# Reshaping a minibinder's interface with DsrE

The starting design is a 91-residue helical minibinder that lies against the archaeal sulfur reduction protein DsrE, mainly through its first and third helices.

Target sequence: MTKGKSLNRKKKKILYVVTSGTESPERAYAPFITATTAVAMGIDATIYFLIKGATLVKKGEAEKIKLGSFPSLKKEIDQAIAAGVKLEVCEQSCKLLGLERGGFIDAAEIVGAATLNDRLLDADAVLTF

Starting binder: QSLEERAIRSLVSALLEFGAIKTKEEADKLADVAVDVAKNDKELFIDVMVEVSKKAGGDSFAGQLKSQFKELAKNTKNEEFKKQVDEILNN

Modelled complex:
């Protein structure tokens, strides 16, 4: 907790809503690249995964994805995590896909359905993929 | 290499990979000046990221990035960045 100094009072927040899975390589890489840049610039970045998007953070999936000259998708995700990007997975999407918490990478937090509405109302901007 | 620089170079690499920039030489030139803007005019970079993100519906990822760099060029005092955006992204 800061000592009441106002150093962080106007931090912007961007929400990245990801509905596309591994079938769309551009859409798979994009949220991680942009969210990492946002955090690097001092923006609070959360990626929220829905439906097919949740497969991107399923254990073992990102290692299979490589796009052109980019590092693997796993490396992009690891860099996003290391930068401080928050990763949230819709609980209902987990049920629809038959996945449990143990099936996702450790950095992914399973969150309830109301969380998306909270994030949408709190964000300064929302991008969808 | 800082997190900022790595992230900016990744953005420009995406422009090259998805065809918005034609050559690696052009991508490297743009990345160098984009890093300068991110370091020296950070609040403008943040404001542009937020503004372009609000308008991004329907655009490809490369299209979104082009819009970000073009908007930054309109508002920055960095004349070399303006020049590189014009030569590389407005053709």

Binder helix 1 runs from the target's Ala40, Met41 and Thr37 to its Leu67–Phe70 loop. Helix 3 covers target Met41 and Ile43 and reaches the strands bearing Ile14 and Leu127, while Phe61 of binder helix 4 rests against target Glu26, Ala30, Ile33 and Thr34. All structures and binding effects here are computed, not measured.

## Mutant 1

Serine 10 to threonine is predicted to bind more strongly than the starting design. In helix 1, the serine only grazes target Ile33 and Phe70, whereas threonine settles against Ile33, probably through its extra methyl group. This mutant becomes the current lead.

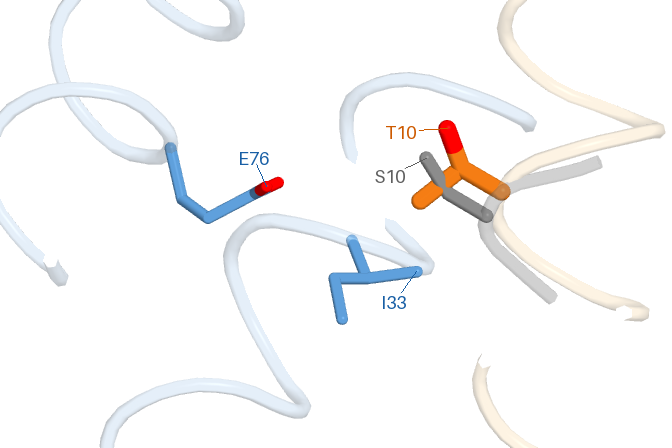
Serine 10 to threonine beside target Ile33 and Glu76, with the old side chain gray, the new one orange and target residues blue. These views use one predicted model apiece and draw its polar contacts as dashes; the discussion ignores those that don't recur across predictions.

## Mutant 2

Computationally, the binder carrying alanine 7 to leucine compares very unfavorably with the current lead. The alanine sits where helix 1 meets target Thr37, and with leucine the binder cannot be placed reliably. There is likely too little room for a larger side chain, so alanine stays.

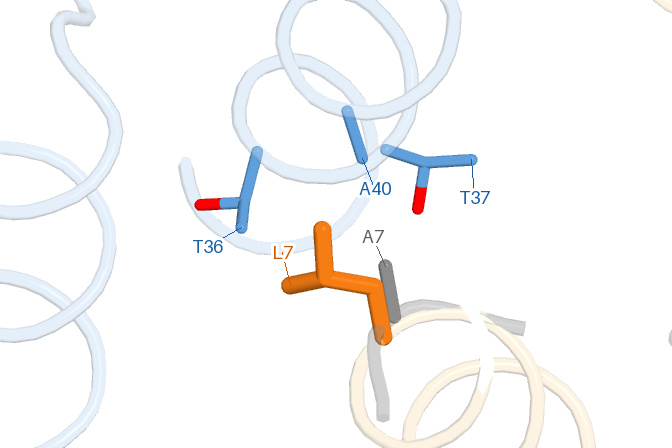
Alanine 7 to leucine, overlaid on the earlier pose, with target Thr36, Thr37 and Ala40.

## Mutant 3

Versus the current lead, glycine 57 to asparagine with glutamine 64 to methionine binds better in the prediction. The loop glycine has no lasting contact, but asparagine hydrogen-bonds to the backbone of target Val126 and Thr128 and leans on Leu127. An amide suits exposed strand backbone because it both donates and accepts hydrogen bonds.

In helix 4, the glutamine skims target Leu127 and Phe129, and methionine skims Thr34 and Leu127. Both substitutions carry forward, their separate contributions unknown.

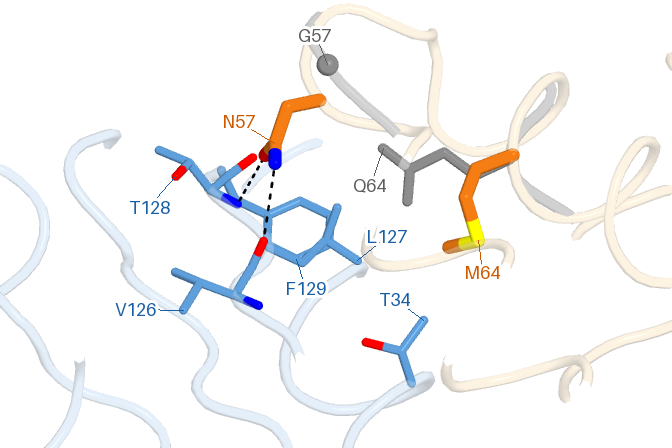
Glycine 57 to asparagine and glutamine 64 to methionine, with target Thr34 and Val126 through Phe129.

## Mutant 4

With leucine 3 to glycine and alanine 14 to glutamate, predicted affinity is far below the current lead's. The leucine lies against target Ala40 and Ala83, the alanine brushes target Phe70, and the mutant yields no trustworthy pose. Glycine may cost packing and helix stability, while glutamate may put charge beside an aromatic ring. Neither is kept.

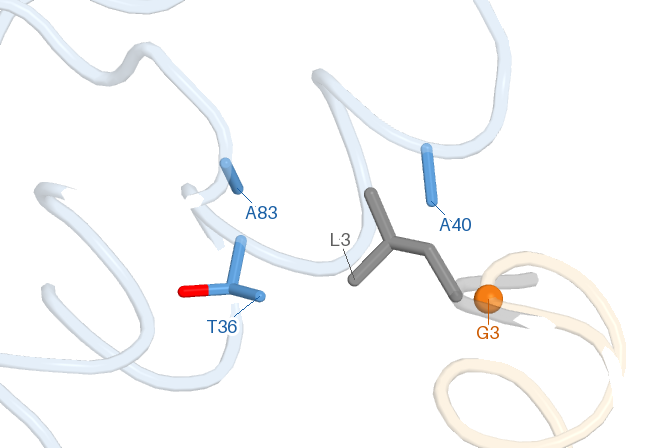
Leucine 3 to glycine, with target Thr36, Ala40 and Ala83.

## Mutant 5

Lysine 42 to phenylalanine plus isoleucine 46 to tyrosine gives much weaker modelled binding than the current lead. Both helix 3 positions still touch target Met41, and tyrosine keeps target Ile43 while adding packing and a backbone hydrogen bond at Lys12. Other contacts appear too, though binder Ala38 loses target Met41. Two rings may crowd this patch, but the contacts alone do not explain the drop. The pair is discarded.

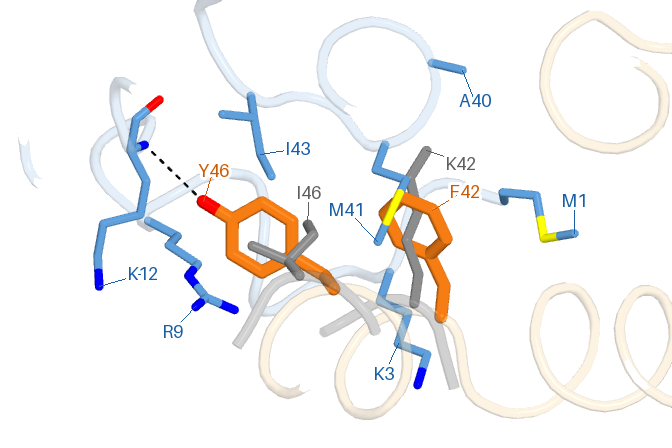
Lysine 42 to phenylalanine and isoleucine 46 to tyrosine, with target Lys12, Met41 and Ile43.

## Mutant 6

The binder carrying isoleucine 8 to phenylalanine and lysine 42 to isoleucine fares far worse computationally than the current lead. Binder Ile8 lightly touches target Thr37 and Met41, and the lysine lies along that methionine. No dependable pose emerges for the mutant, so crowding is only a guess. The lead stands.

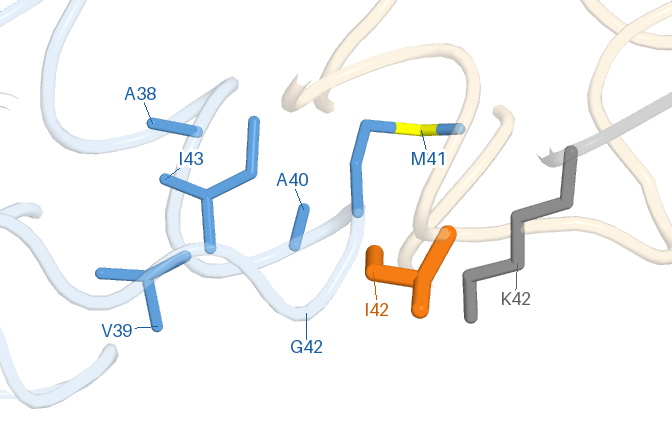
Lysine 42 to isoleucine, overlaid on the earlier pose, with target Ala38 through Ile43.

## Mutant 7

Versus the current lead, alanine 7 to leucine with glutamate 17 to isoleucine is expected to bind much worse. Again a leucine facing target Thr37 comes with an uncertain pose. The glutamate contacts target Gly68 and Phe70 and makes hydrogen bonds to Ser69 that isoleucine's side chain cannot. Since the leucine is damaging alone, the cost at position 17 is unclear. Both are dropped.

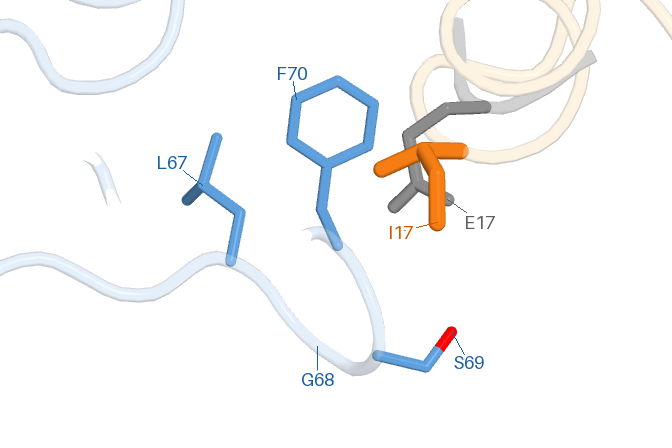
Glutamate 17 to isoleucine, with target Leu67 through Phe70.

## Mutant 8

With serine 13 to alanine and asparagine 57 to glycine, computed affinity seems about the same as the current lead's. Either residue at 13 just grazes target Phe70. Glycine gives up the hydrogen bonds to target Val126 and Thr128, suggesting they matter less than their tidy geometry implies. The lead is unchanged.

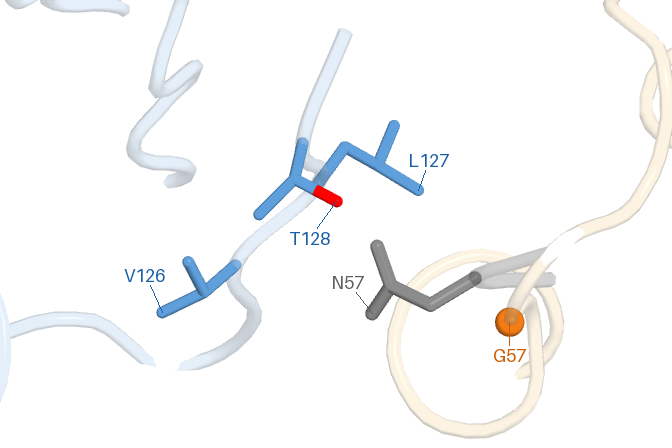
Asparagine 57 to glycine, with target Val126, Leu127 and Thr128.

## Mutant 9

Valine 50 to isoleucine plus asparagine 57 to glycine is predicted to be roughly equivalent to the current lead. In helix 3, isoleucine covers target Lys12 and Ile14 as valine does, and binder Ser13 gains target Phe70. Losing the asparagine's bonds is again tolerated, hinting that binder Met64 contributes to mutant 3's gain, although no mutant isolates it. Neither substitution is adopted.

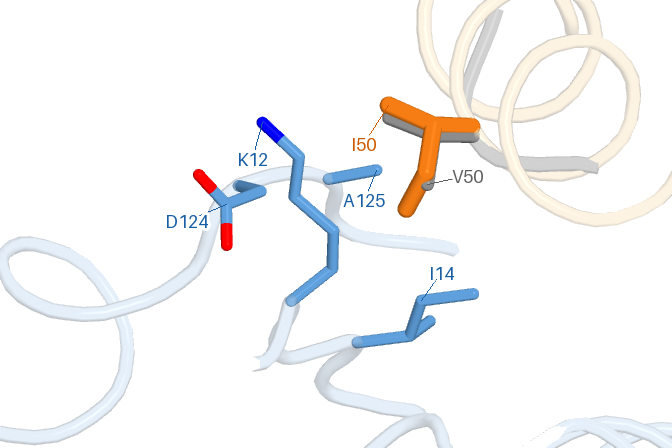
Valine 50 to isoleucine, with target Lys12, Ile14, Asp124 and Ala125.

## Mutant 10

Computationally, leucine 11 to alanine with valine 50 to tyrosine compares very poorly with the current lead. Alanine loses the leucine's contact with target Thr37, and tyrosine trades target Ile14 for Asp124. Binder Asp47 gains a salt bridge to target Lys12, but binder Ala38 and Lys54 lose their contacts. A gap under helix 1 and bulk under helix 3 may unseat the binder. The lead stays.

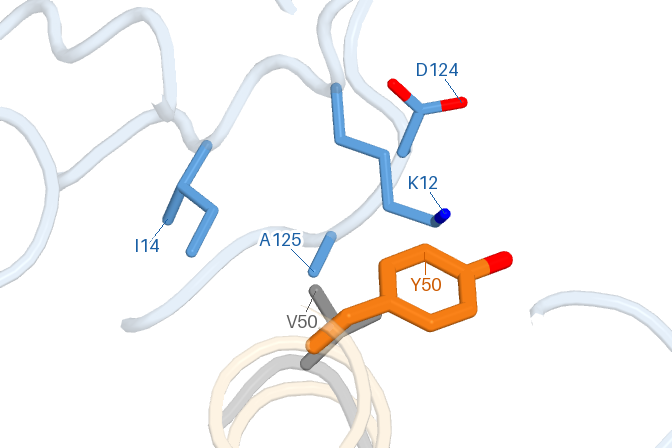
Valine 50 to tyrosine, with target Lys12, Ile14, Asp124 and Ala125.

## Mutant 11

Against the current lead, leucine 3 to valine with alanine 38 to tryptophan is modelled to bind far worse. The shorter valine loses target Ala83 and hardly reaches Ala40. Tryptophan, in helix 2, keeps target Met41, but binder Glu4 and Lys42 lose that residue as binder Ile8 gains it, perhaps because the large ring displaces its neighbors. Neither carries forward.

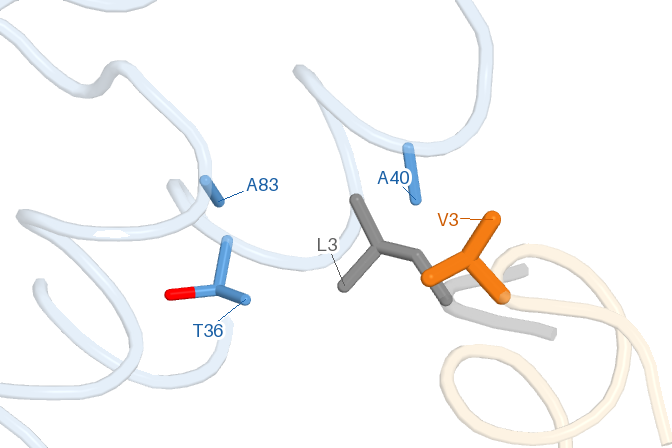
Leucine 3 to valine, with target Thr36, Ala40 and Ala83.

## Mutant 12

With leucine 11 to glutamate and isoleucine 46 to alanine, predicted affinity is higher than the current lead's. Glutamate preserves the packing against target Thr37 and adds a hydrogen bond, a natural match of carboxylate and hydroxyl. Alanine keeps target Ile43 but releases Met41, which binder Met49 now touches. Either the new bond or the repacking could explain the gain, and the pair becomes the current lead.

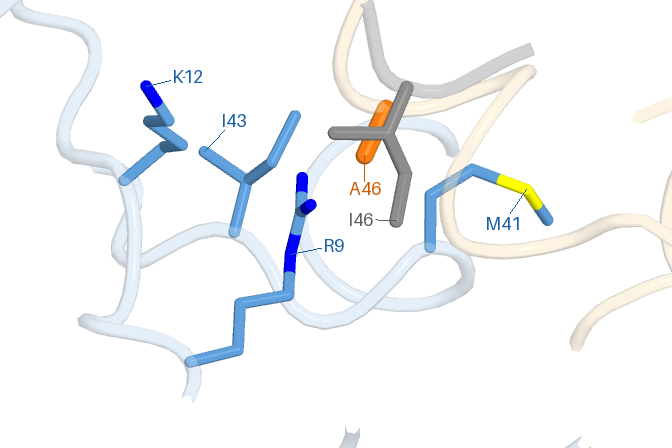
Isoleucine 46 to alanine, with target Arg9, Lys12, Met41 and Ile43.

## Mutant 13

Glutamate 4 to lysine plus threonine 10 to serine is computed to be about equivalent to the current lead. Lysine keeps target Met41 and adds Ala40, while serine loosens the contact with target Ile33. The effects may cancel, or both may be small here. The lead is retained.

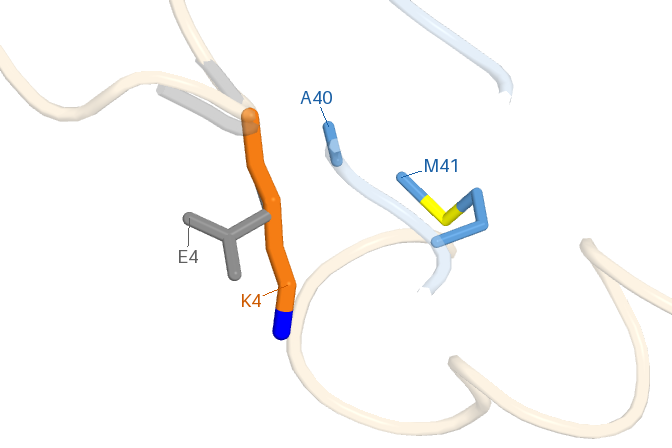
Glutamate 4 to lysine, with target Ala40 and Met41.

## Mutant 14

The binder carrying glutamate 17 to leucine and lysine 54 to histidine compares very unfavorably with the current lead in the prediction. Leucine keeps target Phe70 but loses Gly68 and the Ser69 hydrogen bond. Histidine scarcely reaches target Ala125, where the lysine rests, and binder Asn57 loses target Val126 and Leu127. Both edges of the interface seem to loosen, and the pair is dropped.

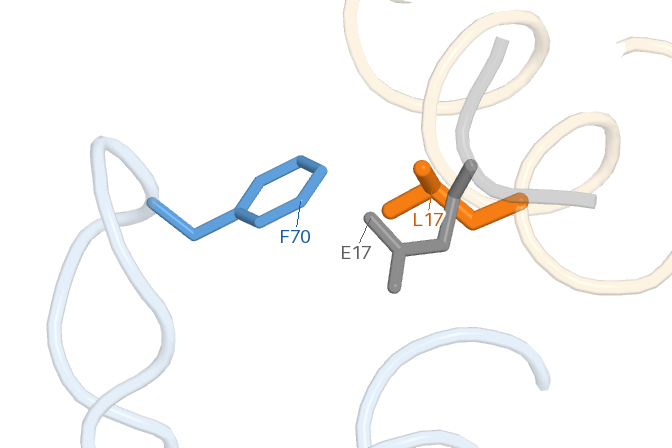
Glutamate 17 to leucine beside target Phe70, with the old binder overlaid on the new pose.

## Mutant 15

Versus the current lead, alanine 46 to methionine with lysine 54 to glutamine is expected to bind about equally well. Methionine touches target Ile43 as alanine does, and glutamine keeps target Ala125 while hydrogen-bonding to the Asp124 backbone. Contacts lost by binder Val50 and Asn57 may offset that bond. The lead holds.

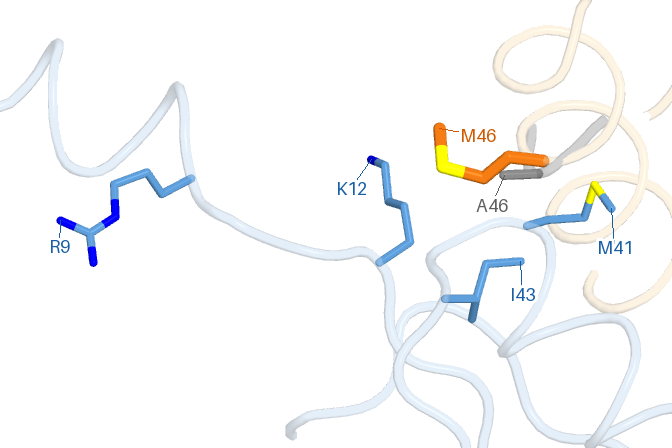
Alanine 46 to methionine, with target Arg9, Lys12, Met41 and Ile43.

## Mutant 16

With phenylalanine 61 to tyrosine, modelled affinity appears to match the current lead's. Both rings lie against target Glu26, Ala30 and Ile33, although the binder's backbone hydrogen bond to Glu26 disappears. The shared packing probably matters more than that bond. Phenylalanine stays.

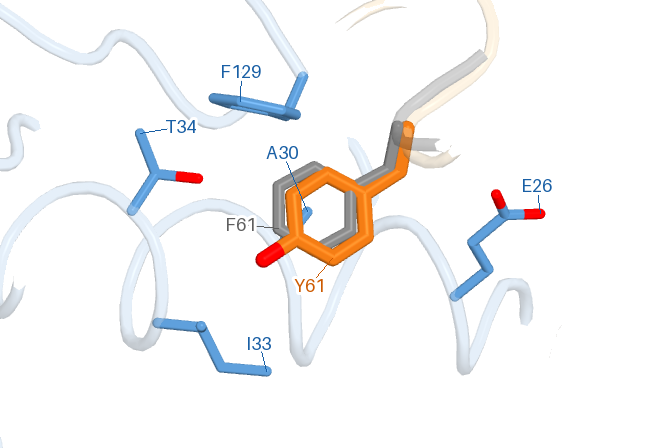
Phenylalanine 61 to tyrosine, with target Glu26, Ala30, Ile33 and Thr34.

## Mutant 17

Phenylalanine 18 to tyrosine plus phenylalanine 61 to histidine is predicted to be on a par with the current lead. Tyrosine preserves helix 1's contacts with target Glu26 and Leu67. Histidine keeps target Ala30 and Ile33, loses Glu26 and hydrogen-bonds to Thr34. Both sites apparently accept a more polar ring, but the lead is unchanged.

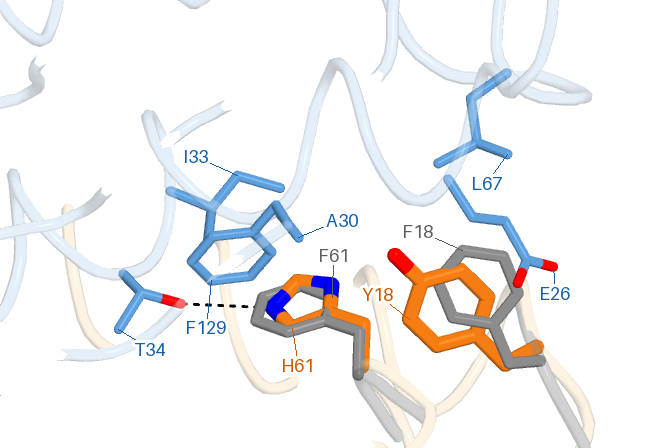
Phenylalanine 18 to tyrosine and phenylalanine 61 to histidine, with target Glu26, Ala30, Ile33, Thr34 and Leu67.

## Mutant 18

Computationally, glutamate 4 to asparagine with lysine 42 to methionine binds comparably to the current lead. Both positions keep target Met41 and asparagine adds Ala40, while binder Met49 loses target Met41. Neither original charge seems essential, and flexible methionine plausibly stands in for lysine's hydrocarbon stem. Neither substitution is kept.

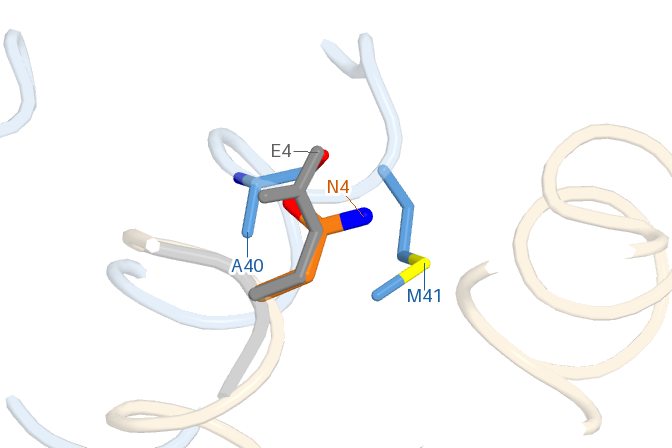
Glutamate 4 to asparagine, with target Ala40 and Met41.

## What DsrE wants from a binder

The best design is mutant 12, predicted to bind far better than the start. It carries Thr10, Glu11, Ala46, Asn57 and Met64.

Final binder: QSLEERAIRTEVSALLEFGAIKTKEEADKLADVAVDVAKNDKELFADVMVEVSKKANGDSFAGMLKSQFKELAKNTKNEEFKKQVDEILNN

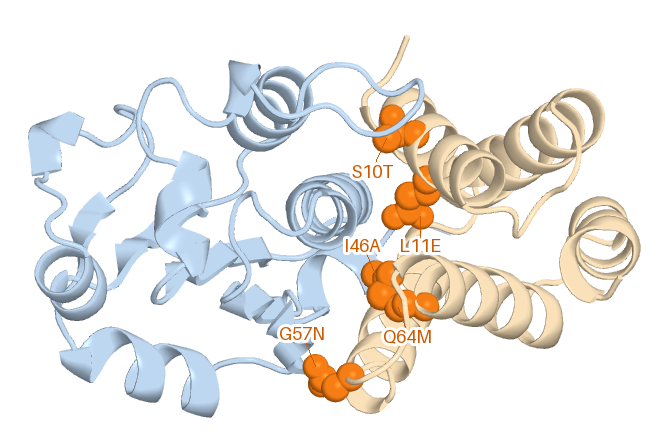
The final complex, with the target pale blue, the binder pale orange and side chains that differ from the start as orange spheres.

Along binder helix 1, the predictions favor a small alanine at 7 against target Thr37 and threonine at 10 against target Ile33, each supported by a single substitution. Paired substitutions suggest, less firmly, leucine at 3 and glutamates at 11 and 17, which hydrogen-bond to target Thr37 and Ser69. Binder positions 18 and 61 hold their packing with every aromatic ring tried.

Around target Met41 and Ile43, where binder Phe45 and Met49 also sit, the predictions favor small or flexible side chains: alanine at 38, lysine or methionine at 42, and alanine or methionine at 46. Toward the target's strands, valine or isoleucine suits binder position 50, and lysine or glutamine suits 54. Binder Asn57 and Met64 help as a pair, though the asparagine appears dispensable.

The clearest thing to avoid is leucine at 7. New aromatic rings at 8, 38, 42, 46, 50 or 54 and aliphatic replacements at 17 also accompany large predicted losses, though always alongside a second substitution.